The target was a YdhG-like domain-containing protein from Chitinophagaceae, or possibly one domain of it. Its site comprised two helical stretches and neighbouring loops. The binder was an antibody Fv, with VH and VL each numbered sequentially. All structures and binding verdicts here came from computation, not measurement.

Target: MALSKHIHNPESVTAFIQNLAPEFALLITAVRQTILNADPRIGEHIKWNAPSFFYIGALPAFDAKTYQRDLLVIHTQKDIALLIFPTGDRIPDSRGILEGNYTDGRRMITIHNMQELQEKAKDLQALIQLWIQEITAKL

Starting design: VH: EVQLVESGGGLIQPGGSLRLSCAASGLIVVFNDMSWVRQAPGKGLEWVSVLRLVFGPKYAGSVKGRFTISRDNSKNTLYLQMNSLRAEDTAVYYCARLTGRSAFDVWGQGTTVTVSS VL: DIQMTQSPSSLSASVGDRVTITCRASQSIGSWLNWYQQKPGKAPKLLIYAASKLGSGVPSRFSGSGSGTDFTLTISSLQPEDFATYYCQQGKSNSPITFGPGTKVDIK

Predicted starting complex, target first:
């Protein structure tokens, strides 16, 4: 069976965040809003048991195992937001904010608190906008 | 069910002050980008201010320095403090949620502010 | 500031008509274009976001298209409840957020 459909479901993400400790819930909410504000074609749902973000527009048929539609997932750990980009190696990272060198192509951004988010927000949004350009280049 | 209920409008003379309130239910104000949008009689929609989680508050040029947006988390309420009011501030003031996609998806019914001598 | 214009400023139409409203931005806003419906004495209601995506509970007779500077709202078959004023709004810049001047759709 193919992976579950990518259907924009903000209520499921809100429910997930509501079960977090209050101060951490505020950080995850702020990260969520920063991601969504990068491009209006970004949708959200629960995937990998965590808030996950994806492109809502049309794409050519692709193998679901390549994660071509998936932008990132927010893994929640004790007071830390770990943003995992499944195809992060495809994003031109001229500002050098992506972490890791995994051979499967995943890359990360670690955000510890609101101040760090404020410092990284513009670069995060620019990176997401480049990802959108990469996946829509042949449309 | 999500509801936004505005209050605090009324008749005021130029130079006066008013504070508008927006009581929220079904959403938590501190977890949302919240905005004021106004509509003068017979006119279109004008954005006034937004209070955001990550970035500081923003204001339309016409109200900057005179209006202050704020919230009270314990009351789940958004505020707009309006000082040095002018005739051109006469409008229905709406409280609205601004989504991460920069769209206003939830609106209150509005409160009317009339500034006249 | 990003100036938004709409055309026409008003129109008259009959139930069942196809209605087309245009919106133009003074500079490219990509897909950051939203549409609202407002009836007299009521708050606006979100109709379309991201230029072409339907808001929650919005009937499929509404559609949006365009990107960059030129955008269109279409009502494929006008219904009695669709007589209202329609506003576009750009969401690219929050300093300031700007709306179009509105298009009033009246009963012919």
């Amino acid at each position: 069976m193919a992976l579950s459909k990518h259907i924009h479901n903000p209520e499921s993400v809100t429910a997930f965040i509501q079960n977090l400790a209050p101060e951490f819930a505020l950080l995850i909410t702020a990260v969520r809003q920063t991601i969504l504000n990068a491009d209006p074609r970004i949708g959200e749902h629960i995937k990998w048991n965590a808030p996950s973000f994806f492109y809502i527009g049309a794409l050519p048929a692709f193998d679901a195992k390549t994660y071509q539609r998936d932008l990132l997932v927010i893994h929640t750990q004790k007071d830390i937001a770990l943003l995992i980009f499944p195809t992060g190696d495809r994003i031109p990272d001229s500002r050098g904010i992506l972490e890791g060198n995994y051979t499967d192509g995943r890359r990360m951004i670690t955000i510890h608190n609101m101040q760090e988010l404020q410092e990284k927000a513009k670069d995060l949004q620019a990176l997401i906008q480049l990802w959108i350009q990469e996946i829509t280049a042949k449309l | 069910e999500v509801q936004l209920v505005e209050s605090g409008g009324g008749l005021i003379q130029p130079g006066g002050s008013l504070r508008l309130s927006c009581a929220a239910s079904g959403l938590i104000v501190v977890f949302n980008d919240m905005s004021w949008v106004r509509q003068a009689p017979g006119k279109g929609l004008e954005w006034v201010s937004v209070l955001r989680l990550v970035f500081g508050p923003k204001y339309a040029g016409s109200v900057k320095g005179r209006f202050t947006i704020s919230r009270d988390n314990s009351k789940n309420t958004l505020y707009l403090q309006m000082n040095s009011l002018r005739a051109e501030d006469t409008a229905v003031y709406y409280c609205a949620r601004l989504t991460g996609r920069s769209a206003f998806d939830v609106w209150g019914q509005g409160t009317t502010v009339t500034v006249s001598s | 500031d990003i100036q938004m214009t709409q055309s026409p400023s008003s129109l008259s139409a009959s139930v069942g008509d196809r209605v087309t409203i245009t919106c133009r931005a003074s500079q490219s806003i990509g897909s950051w274009l939203n549409w609202y419906q407002q009836k007299p004495g009521k708050a606006p209601k979100l109709l379309i976001y991201a230029a072409s995506k339907l808001g929650s509970g919005v009937p499929s007779r509404f559609s949006g298209s365009g990107s960059g500077t030129d955008f269109t709202l279409t009502i494929s078959s006008l219904q009695p409840e669709d007589f209202a004023t329609y506003y576009c709004q750009q969401g690219k810049s929050n300093s300031p957020i700007t709306f179009g001047p509105g298009t009033k759709v009246d009963i012919k």

Initially, VH Phe31, Leu53, Val54 and Phe55 lay against the target's helices, around Leu26, Ala30 and Ala121. The third VH loop hydrogen-bonded to the target's His8, Gln33, Asn37 and Ile42, while VL Trp32 covered its Asn37 to Pro40. Each round was compared with the reference, the best design so far.

The first round put serine in place of VL Lys53, and the binder ended up with better predicted binding. Lysine had rested on the target's Ile56, whereas serine made no lasting contact. Elsewhere, VL Ser93 gained a hydrogen bond to the backbone of the target's Asn37. Removing a charge from beside a hydrophobic residue may have helped. This became the reference.

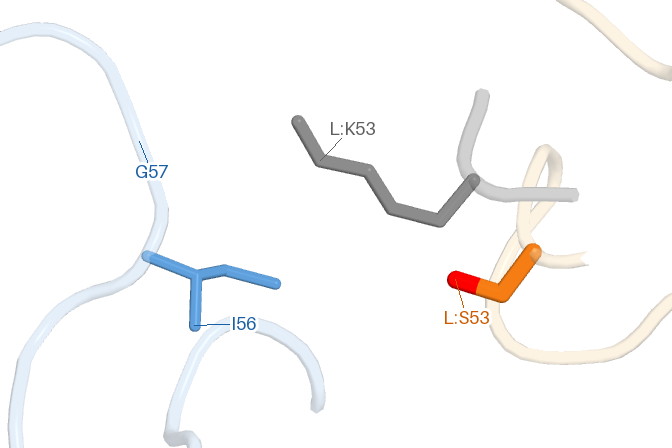
Serine in place of VL Lys53 near target Ile56 and Gly57, with the old side chain gray, the new orange and target residues blue. Only one of the repeated predictions is pictured each time, with dashes for its possible hydrogen bonds; the text goes by what most predictions agree on, which may be fewer bonds.

Next came tryptophan in place of VH Val54, which I read as a large loss for predicted binding. Valine had nestled against the target's Ala30 and Gln118, and the variant could not be placed reliably. An indole was probably too bulky for this spot between the helices.

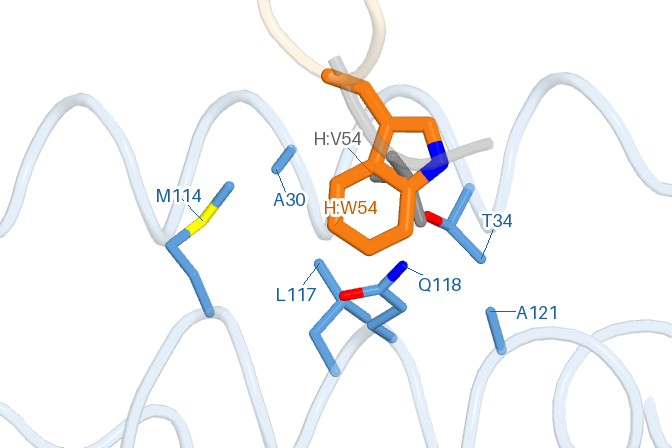
Tryptophan in place of VH Val54, with target Ala30, Leu117 and Gln118.

Relative to the reference, glycine in place of VH Leu53 with tyrosine in place of VH Phe55 seemed to strongly disfavor the modelled complex. Leucine had covered the target's Thr29, Ala30 and Gln33, and phenylalanine its Ala121, Lys122 and Gln125. No dependable pose emerged. Either the missing side chain or the added hydroxyl could have disturbed this packing.

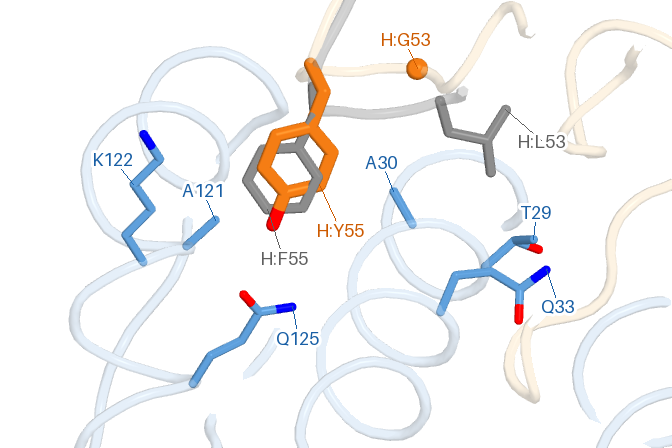
Glycine and tyrosine in place of VH Leu53 and Phe55, overlaid on the earlier pose near target Thr29 and Ala121.

With serine in place of VH Arg101 and threonine in place of VL Ala50, the complex was predicted to bind less tightly. Arginine had hydrogen-bonded to the target's His8 and Ile42 backbone and leaned on its Pro40, which alanine grazed. Neither replacement kept a stable contact, and the pose changed. Small polar groups may have been poor partners for the proline ring.

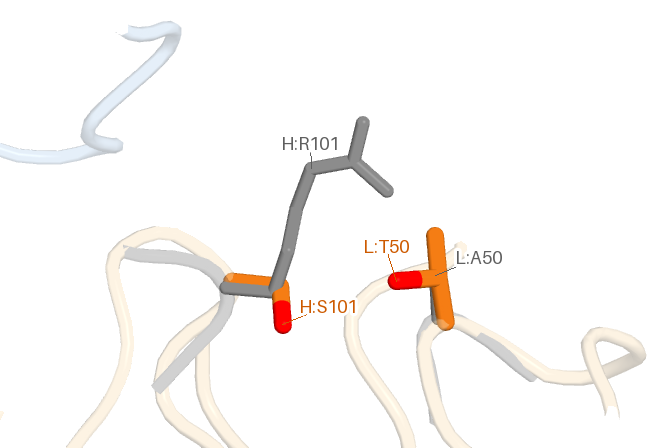
Serine and threonine in place of VH Arg101 and VL Ala50, with the old binder overlaid on the new pose.

The variant with phenylalanine in place of VH Leu53 and glycine in place of VH Phe55 was, as modelled, a far weaker binder. Its position on the target was uncertain. A larger ring near the target's Thr29 and Ala30 apparently could not make up for removing the one on its Ala121, and may itself have fitted badly.

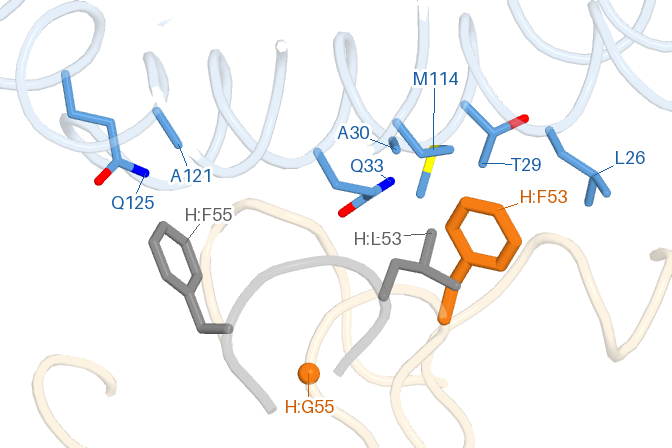
Phenylalanine and glycine in place of VH Leu53 and Phe55, with target Thr29, Ala30 and Ala121.

For methionine in place of VH Phe31 and leucine in place of VL Ser93, the predicted call was better. Methionine kept phenylalanine's contacts with the target's Ala25 and Leu26. Leucine traded serine's hydrogen bonds to the target's Asn37 for packing on its Gln125, and VH Ser102 also lost its bond to Asn37. Nonpolar fit perhaps outweighed those bonds, though neither mutation could be credited alone. Both were carried forward.

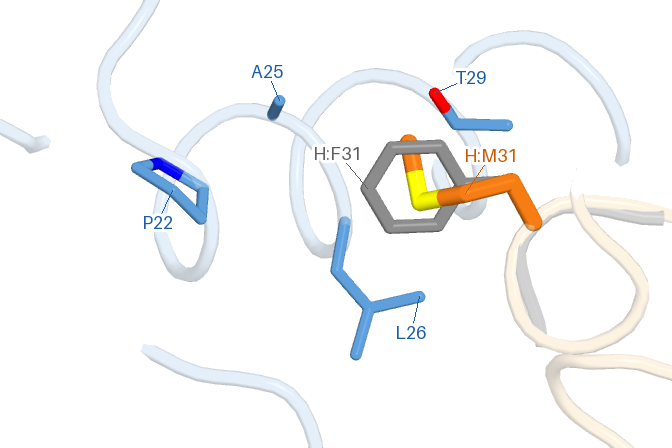
Methionine in place of VH Phe31, with target Ala25, Leu26 and Thr29.

As for aspartate in place of VH Leu53 and phenylalanine in place of VL Leu93, predicted binding ended up much worse. The leucines had met the target's Thr29 and Ala30, and its Gln125, respectively. No credible pose remained. Burying a carboxylate on a largely nonpolar patch would be costly, although the new ring might also have interfered.

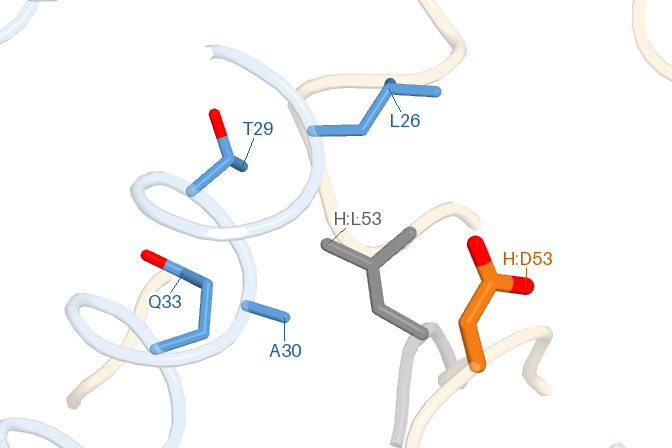
Aspartate in place of VH Leu53, with target Leu26, Thr29, Ala30 and Gln33.

I saw valine in place of VH Leu53 with lysine in place of VH Thr99 as another large predicted loss. Threonine had only brushed the target's Gln33 and Asn37, and the variant found no convincing position. Valine may have fallen short of the target's Thr29 and Ala30, or lysine may have crowded the interface.

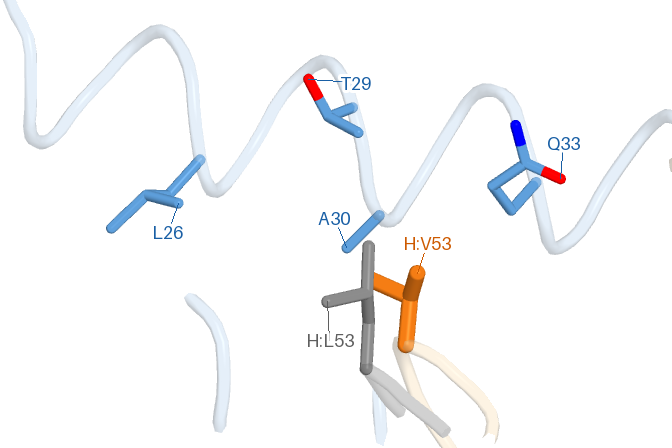
Valine in place of VH Leu53, with target Thr29, Ala30 and Gln33.

Compared with the reference, isoleucine in place of VH Met31 and lysine in place of VL Ser31 strongly disfavored complex formation in the prediction. Methionine had lain on the target's Ala25 and Leu26, while serine skimmed its Pro40. Without a trustworthy pose, both isoleucine's branching and lysine's charge near the target's Arg41 remained suspects.

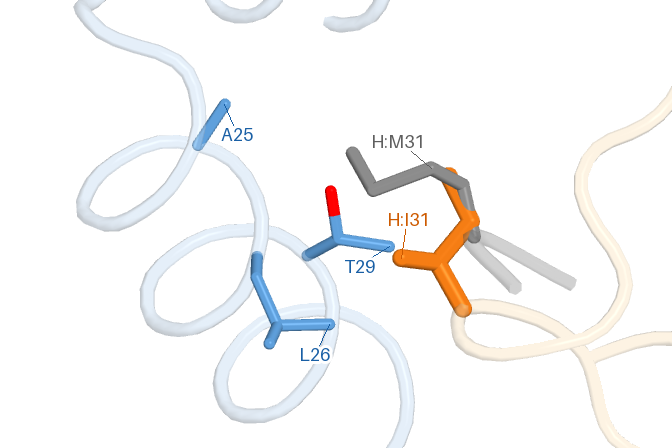
Isoleucine in place of VH Met31, with target Ala25, Leu26 and Thr29.

With leucine in place of VH Arg101, the complex was expected to bind far less tightly. Arginine had hydrogen-bonded to the target's His8 and to its backbone at Pro40 and Ile42. Leucine could offer no such bonds, and its branched bulk may have suited this loop poorly. With no reliable pose, the cause stayed open.

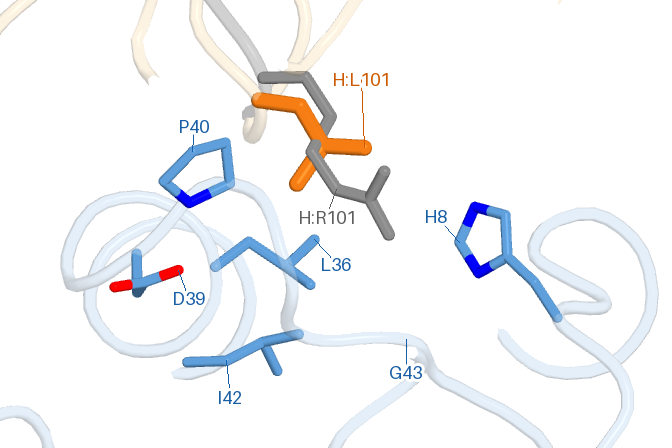
Leucine in place of VH Arg101, with target His8, Pro40 and Ile42.

The variant with arginine in place of VH Gly100 and methionine in place of VL Ala50 was modelled as a much weaker binder. Glycine's backbone had hydrogen-bonded to the target's Asn37. Arginine instead pressed against the target's Arg32, Gln33 and Leu36, bringing two positive charges together, a plausible penalty. Methionine settled on the target's Pro40, while VH Arg101 left that residue and bonded to the Leu36 backbone.

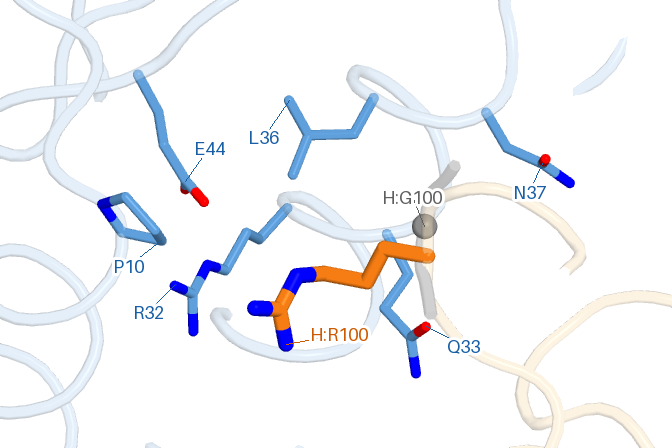
Arginine in place of VH Gly100, with target Arg32, Gln33, Leu36 and Asn37.

For serine in place of VH Val54 and arginine in place of VL Ser31, the computed call was far worse. Valine had fitted among the target's Ala30, Leu117 and Gln118, its backbone bonding to Gln118. The variant had no secure pose. Serine probably underfilled that space, and arginine may have been unwelcome near the target's Pro40 and Arg41.

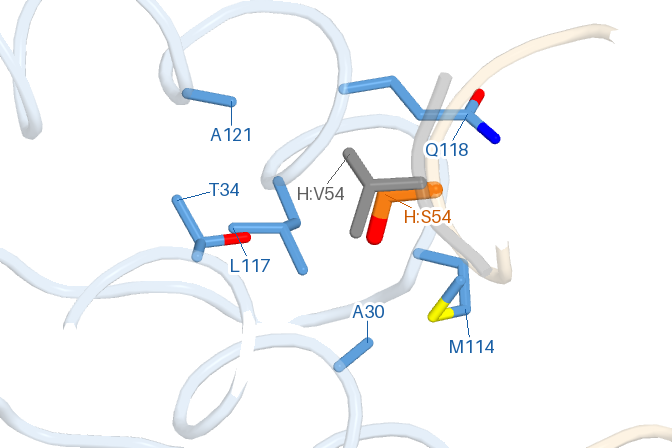
Serine in place of VH Val54, overlaid on the earlier pose near target Ala30, Leu117 and Gln118.

As for glutamate in place of VH Asp33, the binder ended up binding better in the prediction. Aspartate had scarcely reached the target's Gln33 and Asn37, whereas glutamate packed against Gln33 and hydrogen-bonded to it. With the charge unchanged, the extra methylene's reach was the likely benefit. This became the reference.

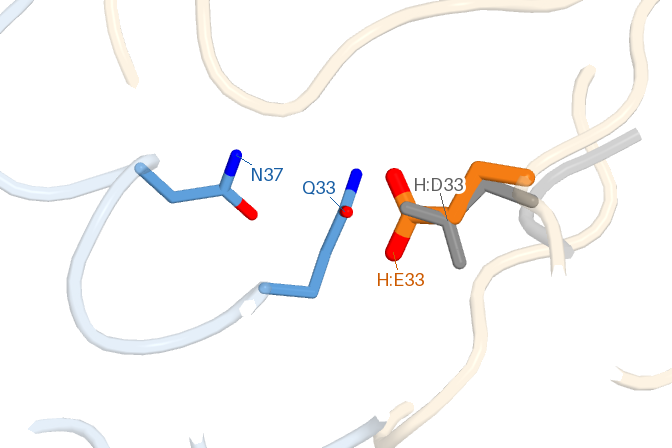
Glutamate in place of VH Asp33, with target Gln33 and Asn37.

To my eye, alanine in place of VH Arg101 with arginine in place of VH Ser102 was a gain for predicted binding. Alanine kept the contact with the target's Pro40 but gave up the bond to its Ile42 backbone. The new arginine just reached the target's Asn37, where serine had held no contact, and VH Phe55 gained packing on its Gln118. These contacts did not fully explain the gain, but Arg101's hydrogen bonds were evidently dispensable in this combination. Both mutations were kept.

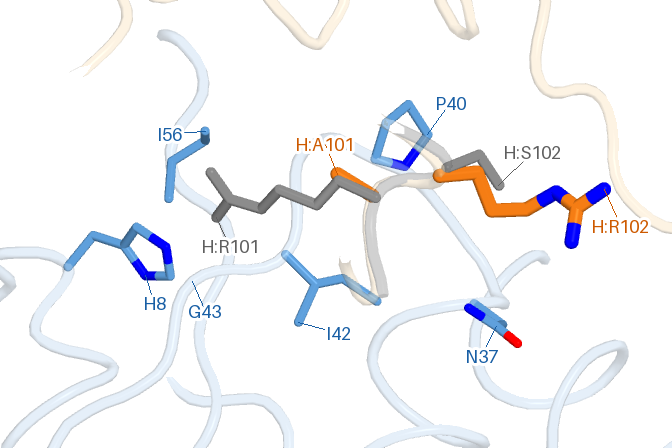
Alanine and arginine in place of VH Arg101 and Ser102, with target Asn37, Pro40 and Ile42.

Relative to the reference, aspartate in place of VH Glu33 with serine in place of VL Leu93 seemed to disfavor the predicted complex. Aspartate again only grazed the target's Gln33. Leucine had by then been lying on the target's Asn37, and serine bonded to that residue's backbone instead. VH Leu53 lost the target's Gln33, and VH Phe55 its Gln118. One hydrogen bond apparently did not repay the lost packing.

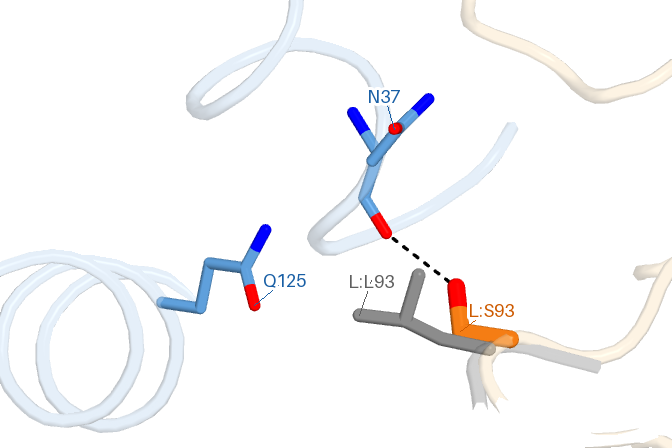
Serine in place of VL Leu93, with target Asn37 and Gln125.

With serine in place of VH Gly100 and threonine in place of VH Ala101, the complex was predicted to bind less tightly. Serine preserved the backbone bond to the target's Asn37 and touched its Leu36, and VH Phe55 picked up its Lys122. However, threonine lost alanine's contact with the target's Pro40, as did VL Ala50, which may have cost more.

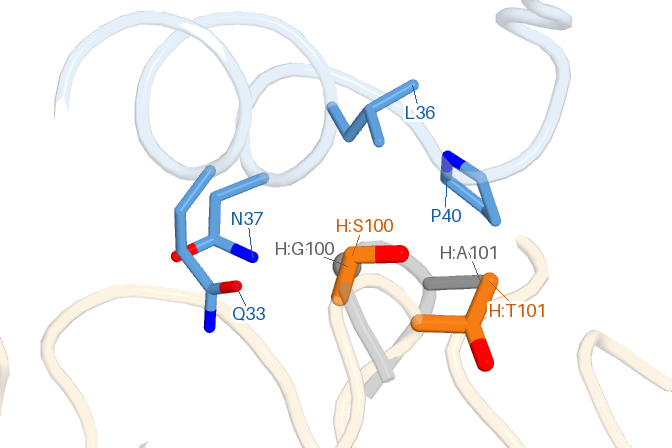
Serine and threonine in place of VH Gly100 and Ala101, with target Leu36, Asn37 and Pro40.

The best design therefore carried VH Met31, Glu33, Ala101 and Arg102, with VL Ser53 and Leu93. It was predicted to bind far better than the start, through a confidently modelled interface.

Final design: VH: EVQLVESGGGLIQPGGSLRLSCAASGLIVVMNEMSWVRQAPGKGLEWVSVLRLVFGPKYAGSVKGRFTISRDNSKNTLYLQMNSLRAEDTAVYYCARLTGARAFDVWGQGTTVTVSS VL: DIQMTQSPSSLSASVGDRVTITCRASQSIGSWLNWYQQKPGKAPKLLIYAASSLGSGVPSRFSGSGSGTDFTLTISSLQPEDFATYYCQQGKLNSPITFGPGTKVDIK

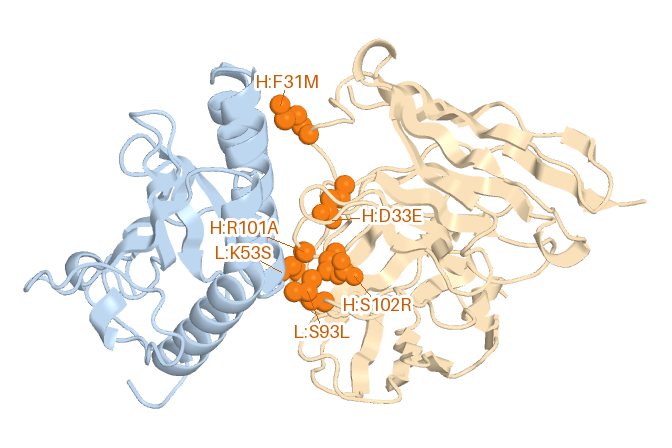
The whole final complex, target pale blue and binder pale orange, with side chains that differ from the start as orange spheres.

Taken together, the predictions favored well-sized nonpolar side chains on the target's helices: VH Met31 on Ala25 and Leu26, VH Leu53 on Thr29 and Gln33, VH Val54 among Ala30, Leu117 and Gln118, and VH Phe55 on Gln118 and Ala121. The target's Gln33 suited the reach of glutamate at VH 33. Its Asn37 took a backbone bond from VH Gly100 and packing from VL Leu93 and Trp32, while its Pro40 was covered by that tryptophan, VH Ala101 and VL Ala50. Small serine was preferred to lysine at VL 53, near the target's Ile56.

The clearest things to avoid were tryptophan at VH 54 and leucine at VH 101. On the weaker evidence of paired mutations, the predictions also discouraged replacing VH Leu53 or Phe55, enlarging VH Gly100, putting small polar residues at VH 54 or 101, and bringing positive charge to VL 31 or near the target's Arg32.